An arginine on a β-strand, with acidic residues on the strand alongside, marks the site considered here on the actinomycete 5-oxoprolinase subunit PxpB. Nearby lie aliphatic side chains and a loop rich in glycine and phenylalanine.

The target sequence, which may be a single domain of the protein, is: MIEHDCGDRALLVEFENLAETMAWHRALAASAIDDVEDLVPAARTILVRHTGNRDRVVSWVRSTEPADVDAMSDAEPVVVPVTYDGEDLGDVADATGMSAHEVISAHTEQTWTVAFGGFAPGFGYLVGTTDRLHVPRRTTPRTTVPAGSVGLAGEFSGIYPRSSPGGWQLIGRTDAVLWDPQRNPPALLQPGVTVRFEAR

The starting design, a helical minibinder of 73 residues, is: MPLDQRLFQLILEALDRLPPDDEAYQMLRAILNRRLFYYDIRGEPMTPEEIRQELGMSPDTLESELRDIIRRR

Backbone model:
């Protein structure tokens, strides 16, 4: 890993890949010292926001051992019901060499883990346990993707929390509420949460 | 300071002024994640066009909103 200075109140830590980043985020979150205000994971980095004692934060990061992914099982996955009527389901089937039914089975049979947030409040980049559903983004993005749309892009699945432009391949839709200001926490999906999709 | 790097620092400062359960905090954290998602994290700046496309607003608008948050305490 490589450490980058980001001013007096943040440290950026860089890793080789997403799996390493997720293992480190899990370990750092479990052992966070009081100086740590926030951990912001991304695809290959973790930004550590802190109270200003840089040397203490650096020593903590360097003394942390990355977590075993299997040892960090959550109590219960979030179940997301999906109607698999997405406009791109056929294109995904073609791109993966599967039937549409096999695409649905591959999506529902995996346990998905929230790797990091981004895009919009409530959005989580979900990583599966296999690479069977790795597909590229659409070459021409849609100008409007409805809220609740369930998609695939690269190694990720995700759910659009609001209507927005987007280029993810759309395989279904859900009525799940990803962001609710009256809920605690407001976001349904946070890093480390596991998700299971369920066909309806 | 390059525009992308300036915006990154302004986002960090704005996050210090917001509670984590605020919608503005979560929006800025999402913007921060997009910037961190960039493969070259060693400070290669995003162009103004890339900022506009990724964030859906002009860089000047984003910077103005960030400075307003910072000034609120």
């Amino acid at each position: 890993m490589i450490e980058h200075d980001c001013g007096d109140r943040a440290l950026l830590v860089e890793f080789e890949n997403l799996a390493e980043t997720m293992a480190w985020h899990r370990a750092l979150a479990a052992s966070a010292i009081d100086d740590v205000e926030d951990l912001v994971p991304a695809a290959r980095t973790i930004l550590v926001r802190h109270t200003g004692n840089r040397d203490r934060v650096v020593s903590w990061v360097r003394s942390t051992e990355p977590a075993d992914v299997d040892a960090m099982s959550d109590a219960e996955p979030v179940v997301v019901p999906v109607t698999y009527d997405g406009e791109d389901l056929g294109d995904v089937a073609d791109a993966t060499g599967m039937s549409a039914h096999e695409v649905i089975s591959a999506h529902t049979e995996q346990t998905w883990t929230v790797a990091f947030g981004g895009f919009a409040p409530g959005f989580g980049y979900l990583v599966g346990t296999t690479d069977r559903l790795h597909v590229p983004r659409r070459t021409t993005p849609r100008t409007t993707v409805p809220a609740g749309s369930v998609g695939l892009a690269g190694e990720f699945s995700g759910i659009y929390p609001r209507s927005s432009p987007g280029g993810w391949q759309l395989i279904g839709r859900t009525d799940a509420v990803l962001w609710d200001p009256q809920r605690n926490p407001p976001a349904l999906l946070q890093p480390g949460v596991t998700v299971r999709f369920e066909a309806r | 300071m390059p525009l992308d790097q300036r915006l990154f620092q302004l986002i960090l400062e704005a996050l210090d002024r917001l509670p984590p359960d605020d919608e503005a905090y979560q929006m800025l954290r999402a913007i921060l994640n997009r910037r961190l998602f960039y493969y070259d994290i060693r400070g290669e700046p995003m162009t103004p066009e890339e900022i506009r496309q990724e964030l859906g607003m002009s860089p000047d608008t984003l910077e103005s909103e960030l400075r307003d948050i910072i000034r609120r305490r």

The arginine is target R49, and its acidic neighbours are E37 and D38. The binder approaches mainly with its first two helices. All structures and binding changes described here are computed, and none has been confirmed by measurement. Each mutant is compared with the parent, the best design up to that point.

## L15E in helix 1

Binder L15 rests against target R49. With glutamate in its place, predicted affinity falls, and the starting design remains the parent. The mutant cannot be placed on the target with confidence. Although a salt bridge to arginine might seem attractive, the position probably depends on the shape and nonpolar surface of leucine.

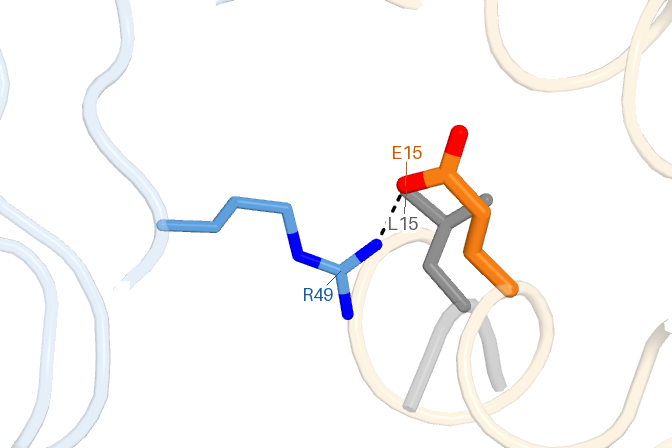
L15E beside target R49, with the old side chain in gray, the new one in orange and the target in blue. In every panel, a dashed line is a polar contact in that particular model; a bond that most other predictions lack is treated as absent in the text.

## L12A in helix 1

Binder L12 only grazes target C6, A10, L47 and R49. The alanine mutant scores far below the parent and yields no reliable binding pose. Light contacts may add up here, or the leucine may help hold the binder's helices together.

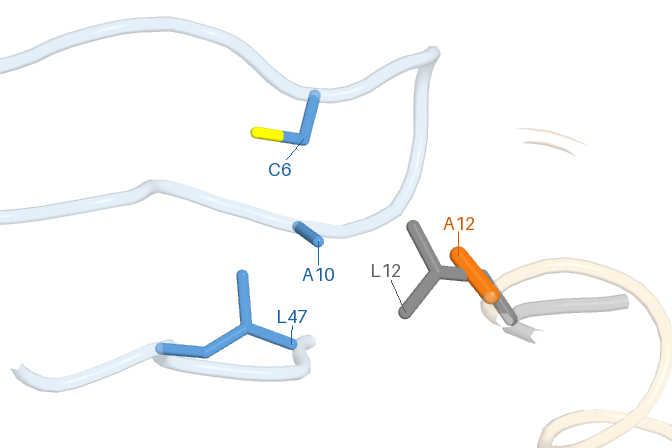
L12A with target C6, A10 and L47.

## R34G in helix 2

Binder R34 lies against target F119. Removing its side chain leaves predicted affinity essentially unchanged, and the parent is kept. Glycine retains only faint contact with the ring, which suggests that the arginine's packing contributes little.

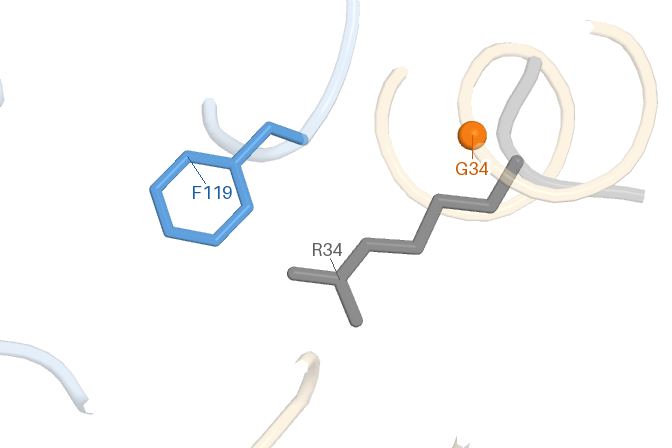
R34G next to target F119.

## R42N in helix 2

Binder R42 has no persistent contact with the target. The asparagine mutant is predicted to bind far worse, and no dependable pose emerges. The interface contacts do not explain this loss; an effect on the binder's own fold is one possibility.

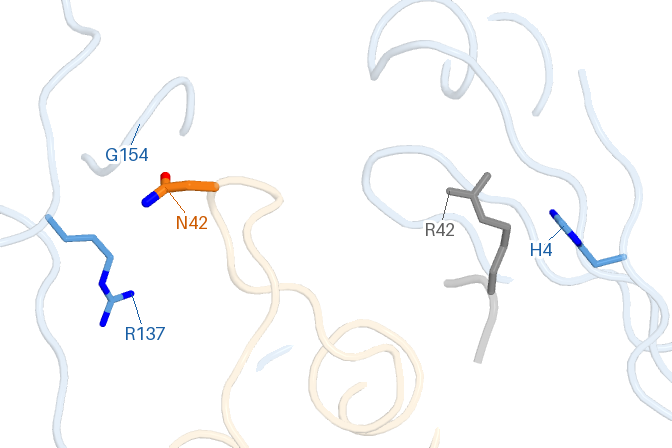
R42N laid onto the parent's pose, with target H4, R137 and G154.

## N33Q in helix 2

Binder N33 hydrogen-bonds to the backbone of target P41 and sits against G117 and G118. When it becomes glutamine, predicted affinity rises, and this mutant becomes the parent.

Q33 keeps the earlier contacts, adds hydrogen bonds to the backbone of both glycines and reaches target V40. Glycines leave the main chain accessible, and the extra methylene probably brings the amide within range of it. Elsewhere, binder D40 gains hydrogen bonds to target R44 and T45, and binder D16 settles against target R9.

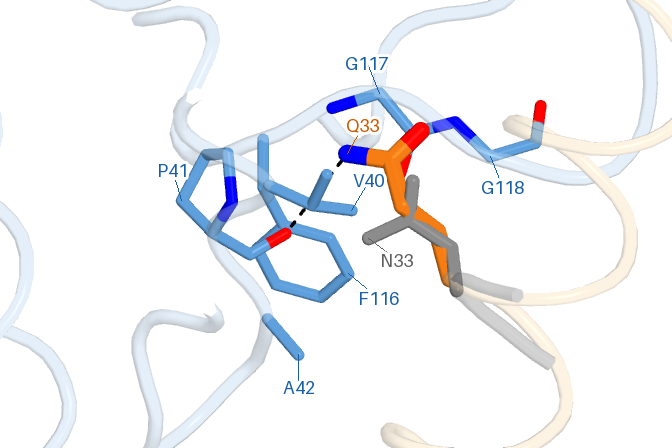
N33Q among target V40, P41, G117 and G118.

## R29V in helix 2

Binder R29 forms a salt bridge with target D38, hydrogen-bonds to the backbone of L39 and lies along V40. Valine here scores far below the parent, and the complex is no longer modelled with confidence. A short hydrocarbon can supply neither the charge nor the hydrogen bond, and it also suits a helix less well, so several losses probably combine.

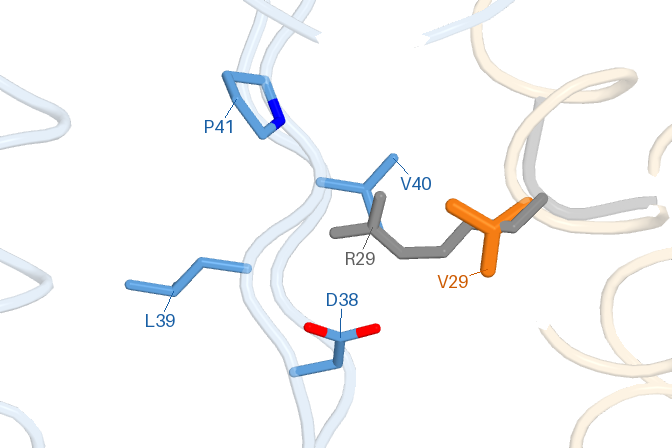
R29V with target D38, L39, V40 and P41.

## F8E in helix 1

Binder F8 touches target C6. The glutamate mutant scores level with the parent and is not retained. E8 makes no lasting contact, while binder Y25 gains packing against target R49 and binder F37 loses it against A43. The ring's contact with C6 appears dispensable.

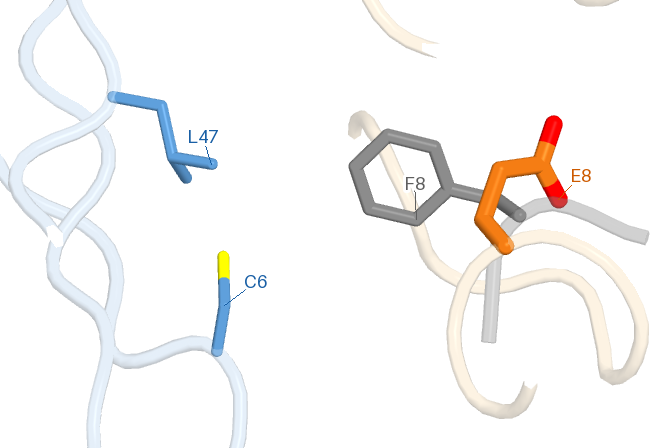
F8E near target C6 and L47.

## R35F in helix 2

Binder R35 makes no sustained contact with the target. With phenylalanine substituted, the design is predicted to bind far better, and it becomes the parent, carrying N33Q+R35F.

F35 also stays clear of the target, so direct contact cannot account for the gain. Elsewhere, binder P2 now meets target H4, binder L12 meets A10 and binder L32 meets V40, while binder F8 leaves C6. The ring may improve packing within the binder and thereby seat its helices better, but this is an inference.

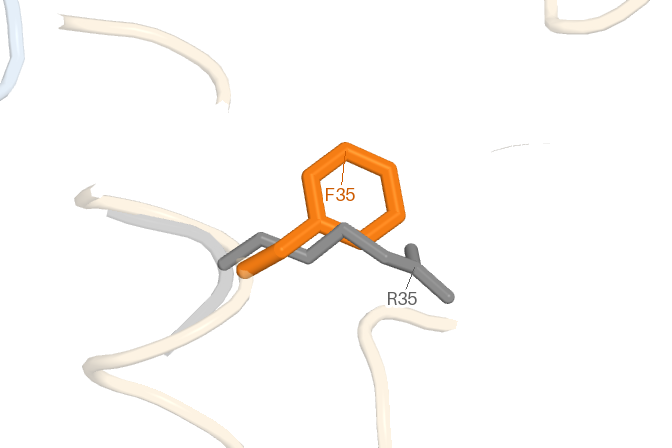
R35F, with no target residue close enough to be drawn.

## Q53D in helix 3

Binder Q53 brushes target P141 and P165. Aspartate makes no appreciable difference to predicted affinity, so the parent stands. D53 keeps only a marginal contact with P165, and binder F37 slips off target A43. This peripheral position seems to tolerate a shorter, charged side chain.

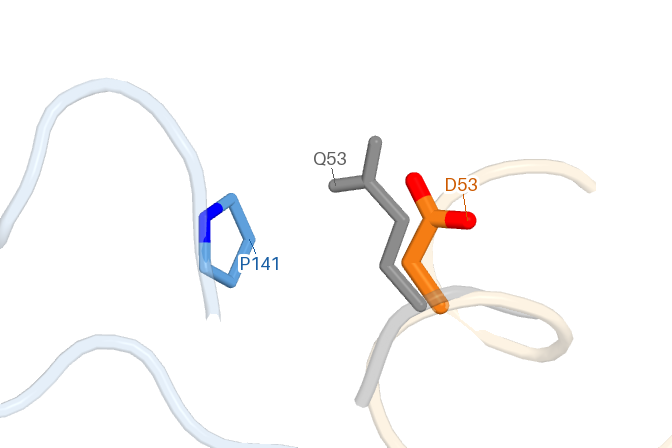
Q53D near target P141.

## L32Y in helix 2

Binder L32 sits against target V40. On mutation to tyrosine, predicted affinity falls sharply. Y32 reaches both V40 and L47, but the binder shifts. Its D16 and L18 form new hydrogen bonds, while its P2, L12 and L15 lose their packing on the target. The larger ring probably displaces helix 1, at a cost that the new contacts do not repay.

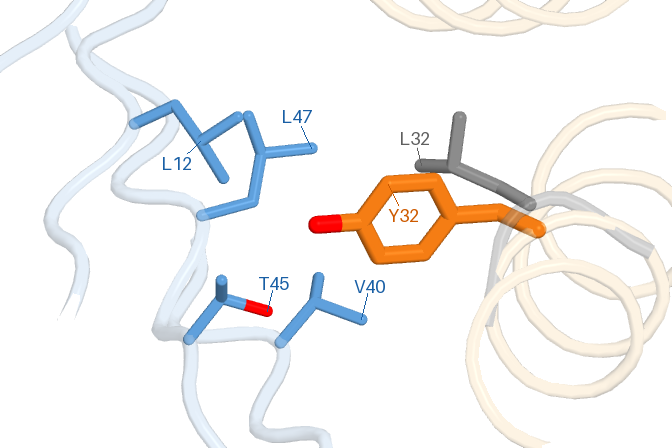
L32Y with target L12, V40, T45 and L47.

## M27E in helix 2

Binder M27 contacts target P121. The glutamate mutant is predicted to bind about as well as the parent, which is kept. E27 preserves the proline contact and adds a salt bridge to target R162. An ion pair at the rim may gain little once the cost of shedding water is paid.

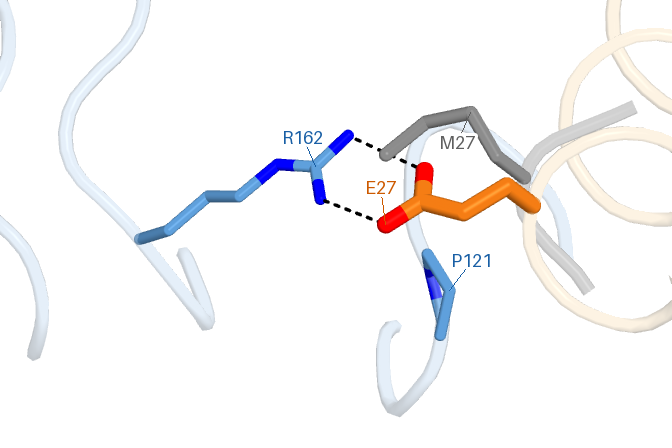
M27E with target P121 and R162.

## Q26I in helix 2

Binder Q26 lies against target P121 and W179. With isoleucine, predicted affinity holds steady, and the mutation is not carried forward. I26 touches the same residues, although binder F37 loses its contact with target A43. Extra hydrophobicity here seems to offer no net advantage.

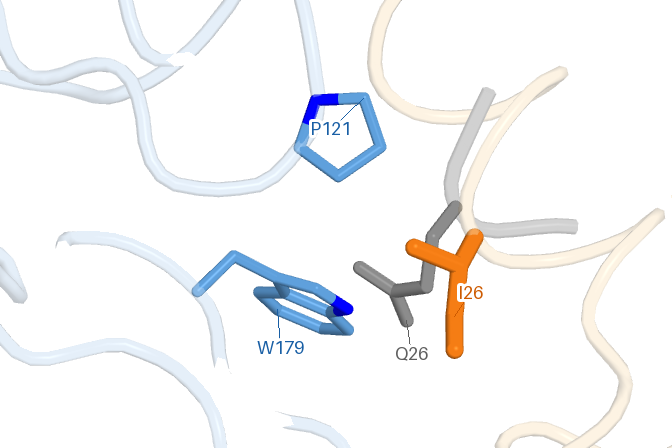
Q26I against target P121 and W179.

## P20K in the loop after helix 1

Binder P20 has no consistent partner on the target. The lysine mutant scores about the same as the parent and does not replace it. K20 hydrogen-bonds to the backbone of target E37, and several contacts are exchanged elsewhere, including the loss of binder L32 against target V40. Gains and losses may simply cancel.

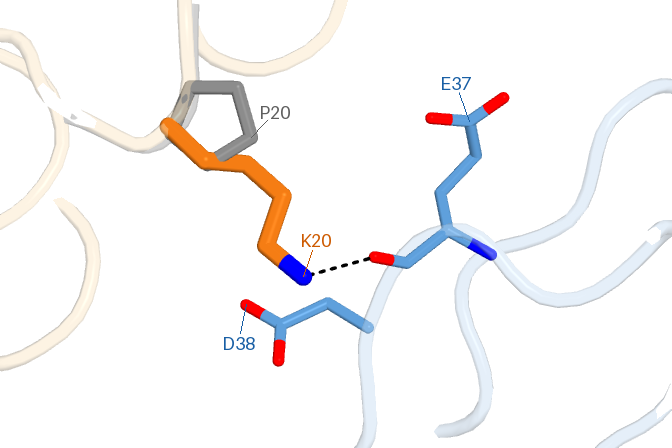
P20K near target E37 and D38.

## M1K at the N-terminus

Binder M1 rests on target D5 and C6. Lysine leaves predicted affinity much as it was, and the parent is again retained. K1 finds no stable contact, despite the nearby aspartate. Binder P2 leaves target H4, while binder F8 and Y39 pick up target C6 and L12 respectively. The terminus appears to be only loosely engaged.

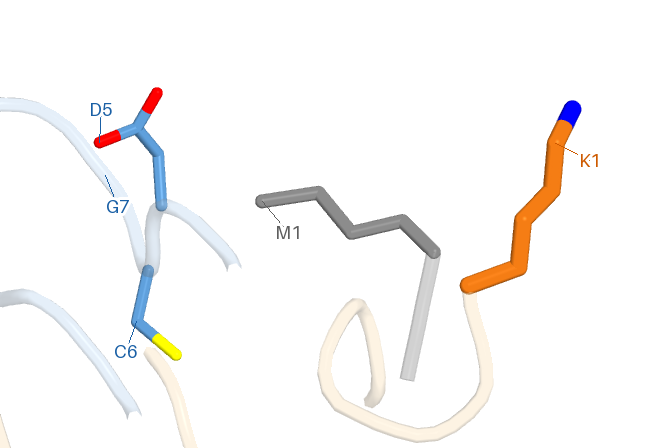
M1K with target D5, C6 and G7.

## F37A in helix 2

Binder F37 nestles against target A43, F116 and F156. The alanine mutant is predicted to bind far worse. A37 makes only glancing contact with target A42, F116 and Y125, and binder P2 loses H4. A methyl group probably leaves this aromatic patch largely uncovered. Because F37 parts from A43 in other mutants without penalty, the two phenylalanines are likely its more important partners.

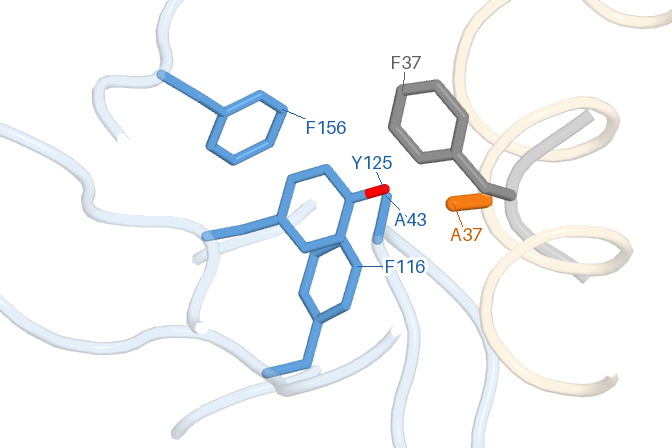
F37A with target A43, F116, Y125 and F156.

## L15F in helix 1

In the current parent, binder L15 both lies against target R49 and hydrogen-bonds to it through the main chain. Phenylalanine scores far below this parent. F15 still touches R49, but the hydrogen bond disappears. Binder L12 also loses target A10, while binder A30 gains packing against F119. Taken with L15E, this suggests that hydrophobicity alone is insufficient and that leucine's size and shape matter.

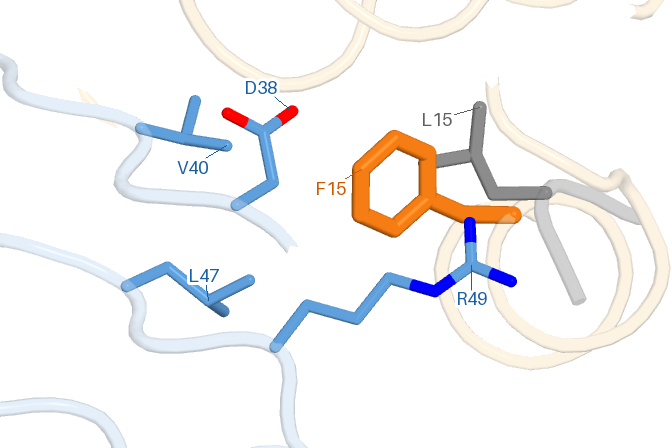
L15F with target D38, V40, L47 and R49.

## L36H in helix 2

Binder L36 contacts target A42. With histidine in this position, predicted affinity falls steeply. H36 touches both A42 and T45, and contacts rearrange elsewhere: binder Y38 gains target R137, for example, while binder Q26 and M27 lose W179 and P121. A polar side chain probably fits poorly in this largely aliphatic setting.

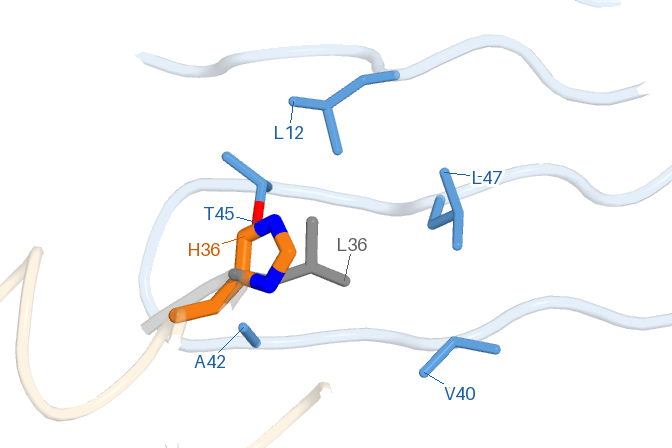
L36H with target L12, V40, A42, T45 and L47.

## L36T in helix 2

The same leucine, which rests on target A42 in the parent, is changed to threonine. This mutant is also predicted to bind far worse. T36 scarcely reaches A42 and T45. Binder P2 and F8 find new partners, but binder L12 loses target A10 and binder L15 loses its hydrogen bond to R49. Both substitutions at position 36 add polarity and alter shape, which points to a preference for leucine's nonpolar fit.

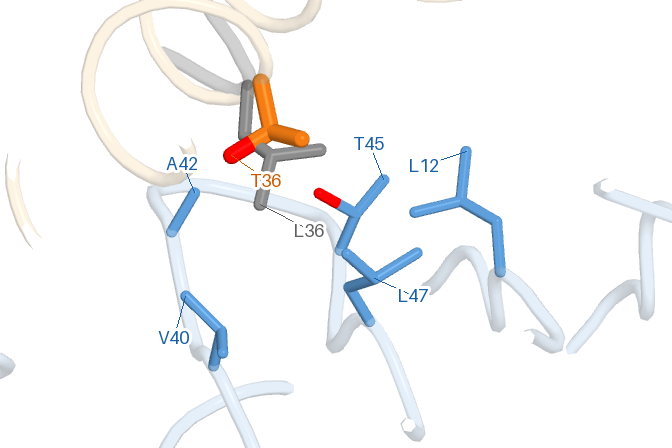
L36T with target L12, V40, A42, T45 and L47.

## The resulting design and the demands of the site

The best design is N33Q+R35F, which is predicted to bind far better than the starting design.

Its sequence is: MPLDQRLFQLILEALDRLPPDDEAYQMLRAILQRFLFYYDIRGEPMTPEEIRQELGMSPDTLESELRDIIRRR

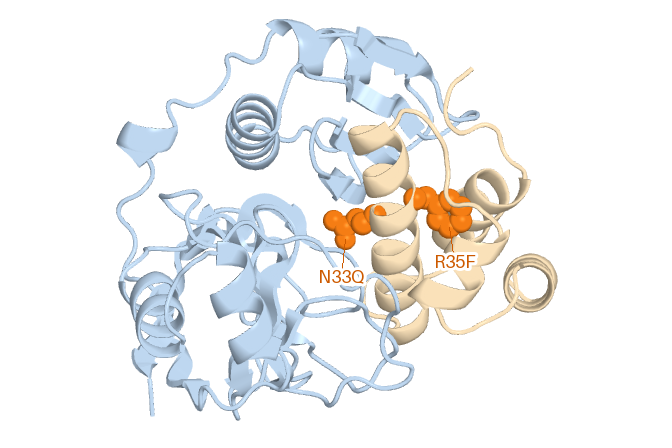
The whole final complex, with the target in pale blue, the binder in pale orange and the side chains of N33Q+R35F as orange spheres.

The predictions favor an interface carried by binder helix 2. It needs arginine at position 29 to engage target D38 and the L39 backbone, glutamine at 33 to reach the backbone of P41, G117 and G118, and a large aromatic side chain at 37 against F116 and F156. Leucines at 32 and 36 suit target V40 and A42, and those at 12 and 15 support helix 1 near A10 and R49. Without steady target contact, phenylalanine at 35 and arginine at 42 are also favored. Binder D16, Y25 and D40 supply further polar contacts, although their importance is untested.

Binder positions 1, 8, 20, 26, 27, 34 and 53 tolerate the substitutions tried, and a new salt bridge or hydrogen bond among them brings no predicted gain. The changes to avoid are shortening residues 12, 29, 37 or 42, placing aromatic rings at 15 or 32, and introducing charge at 15 or polarity at 36.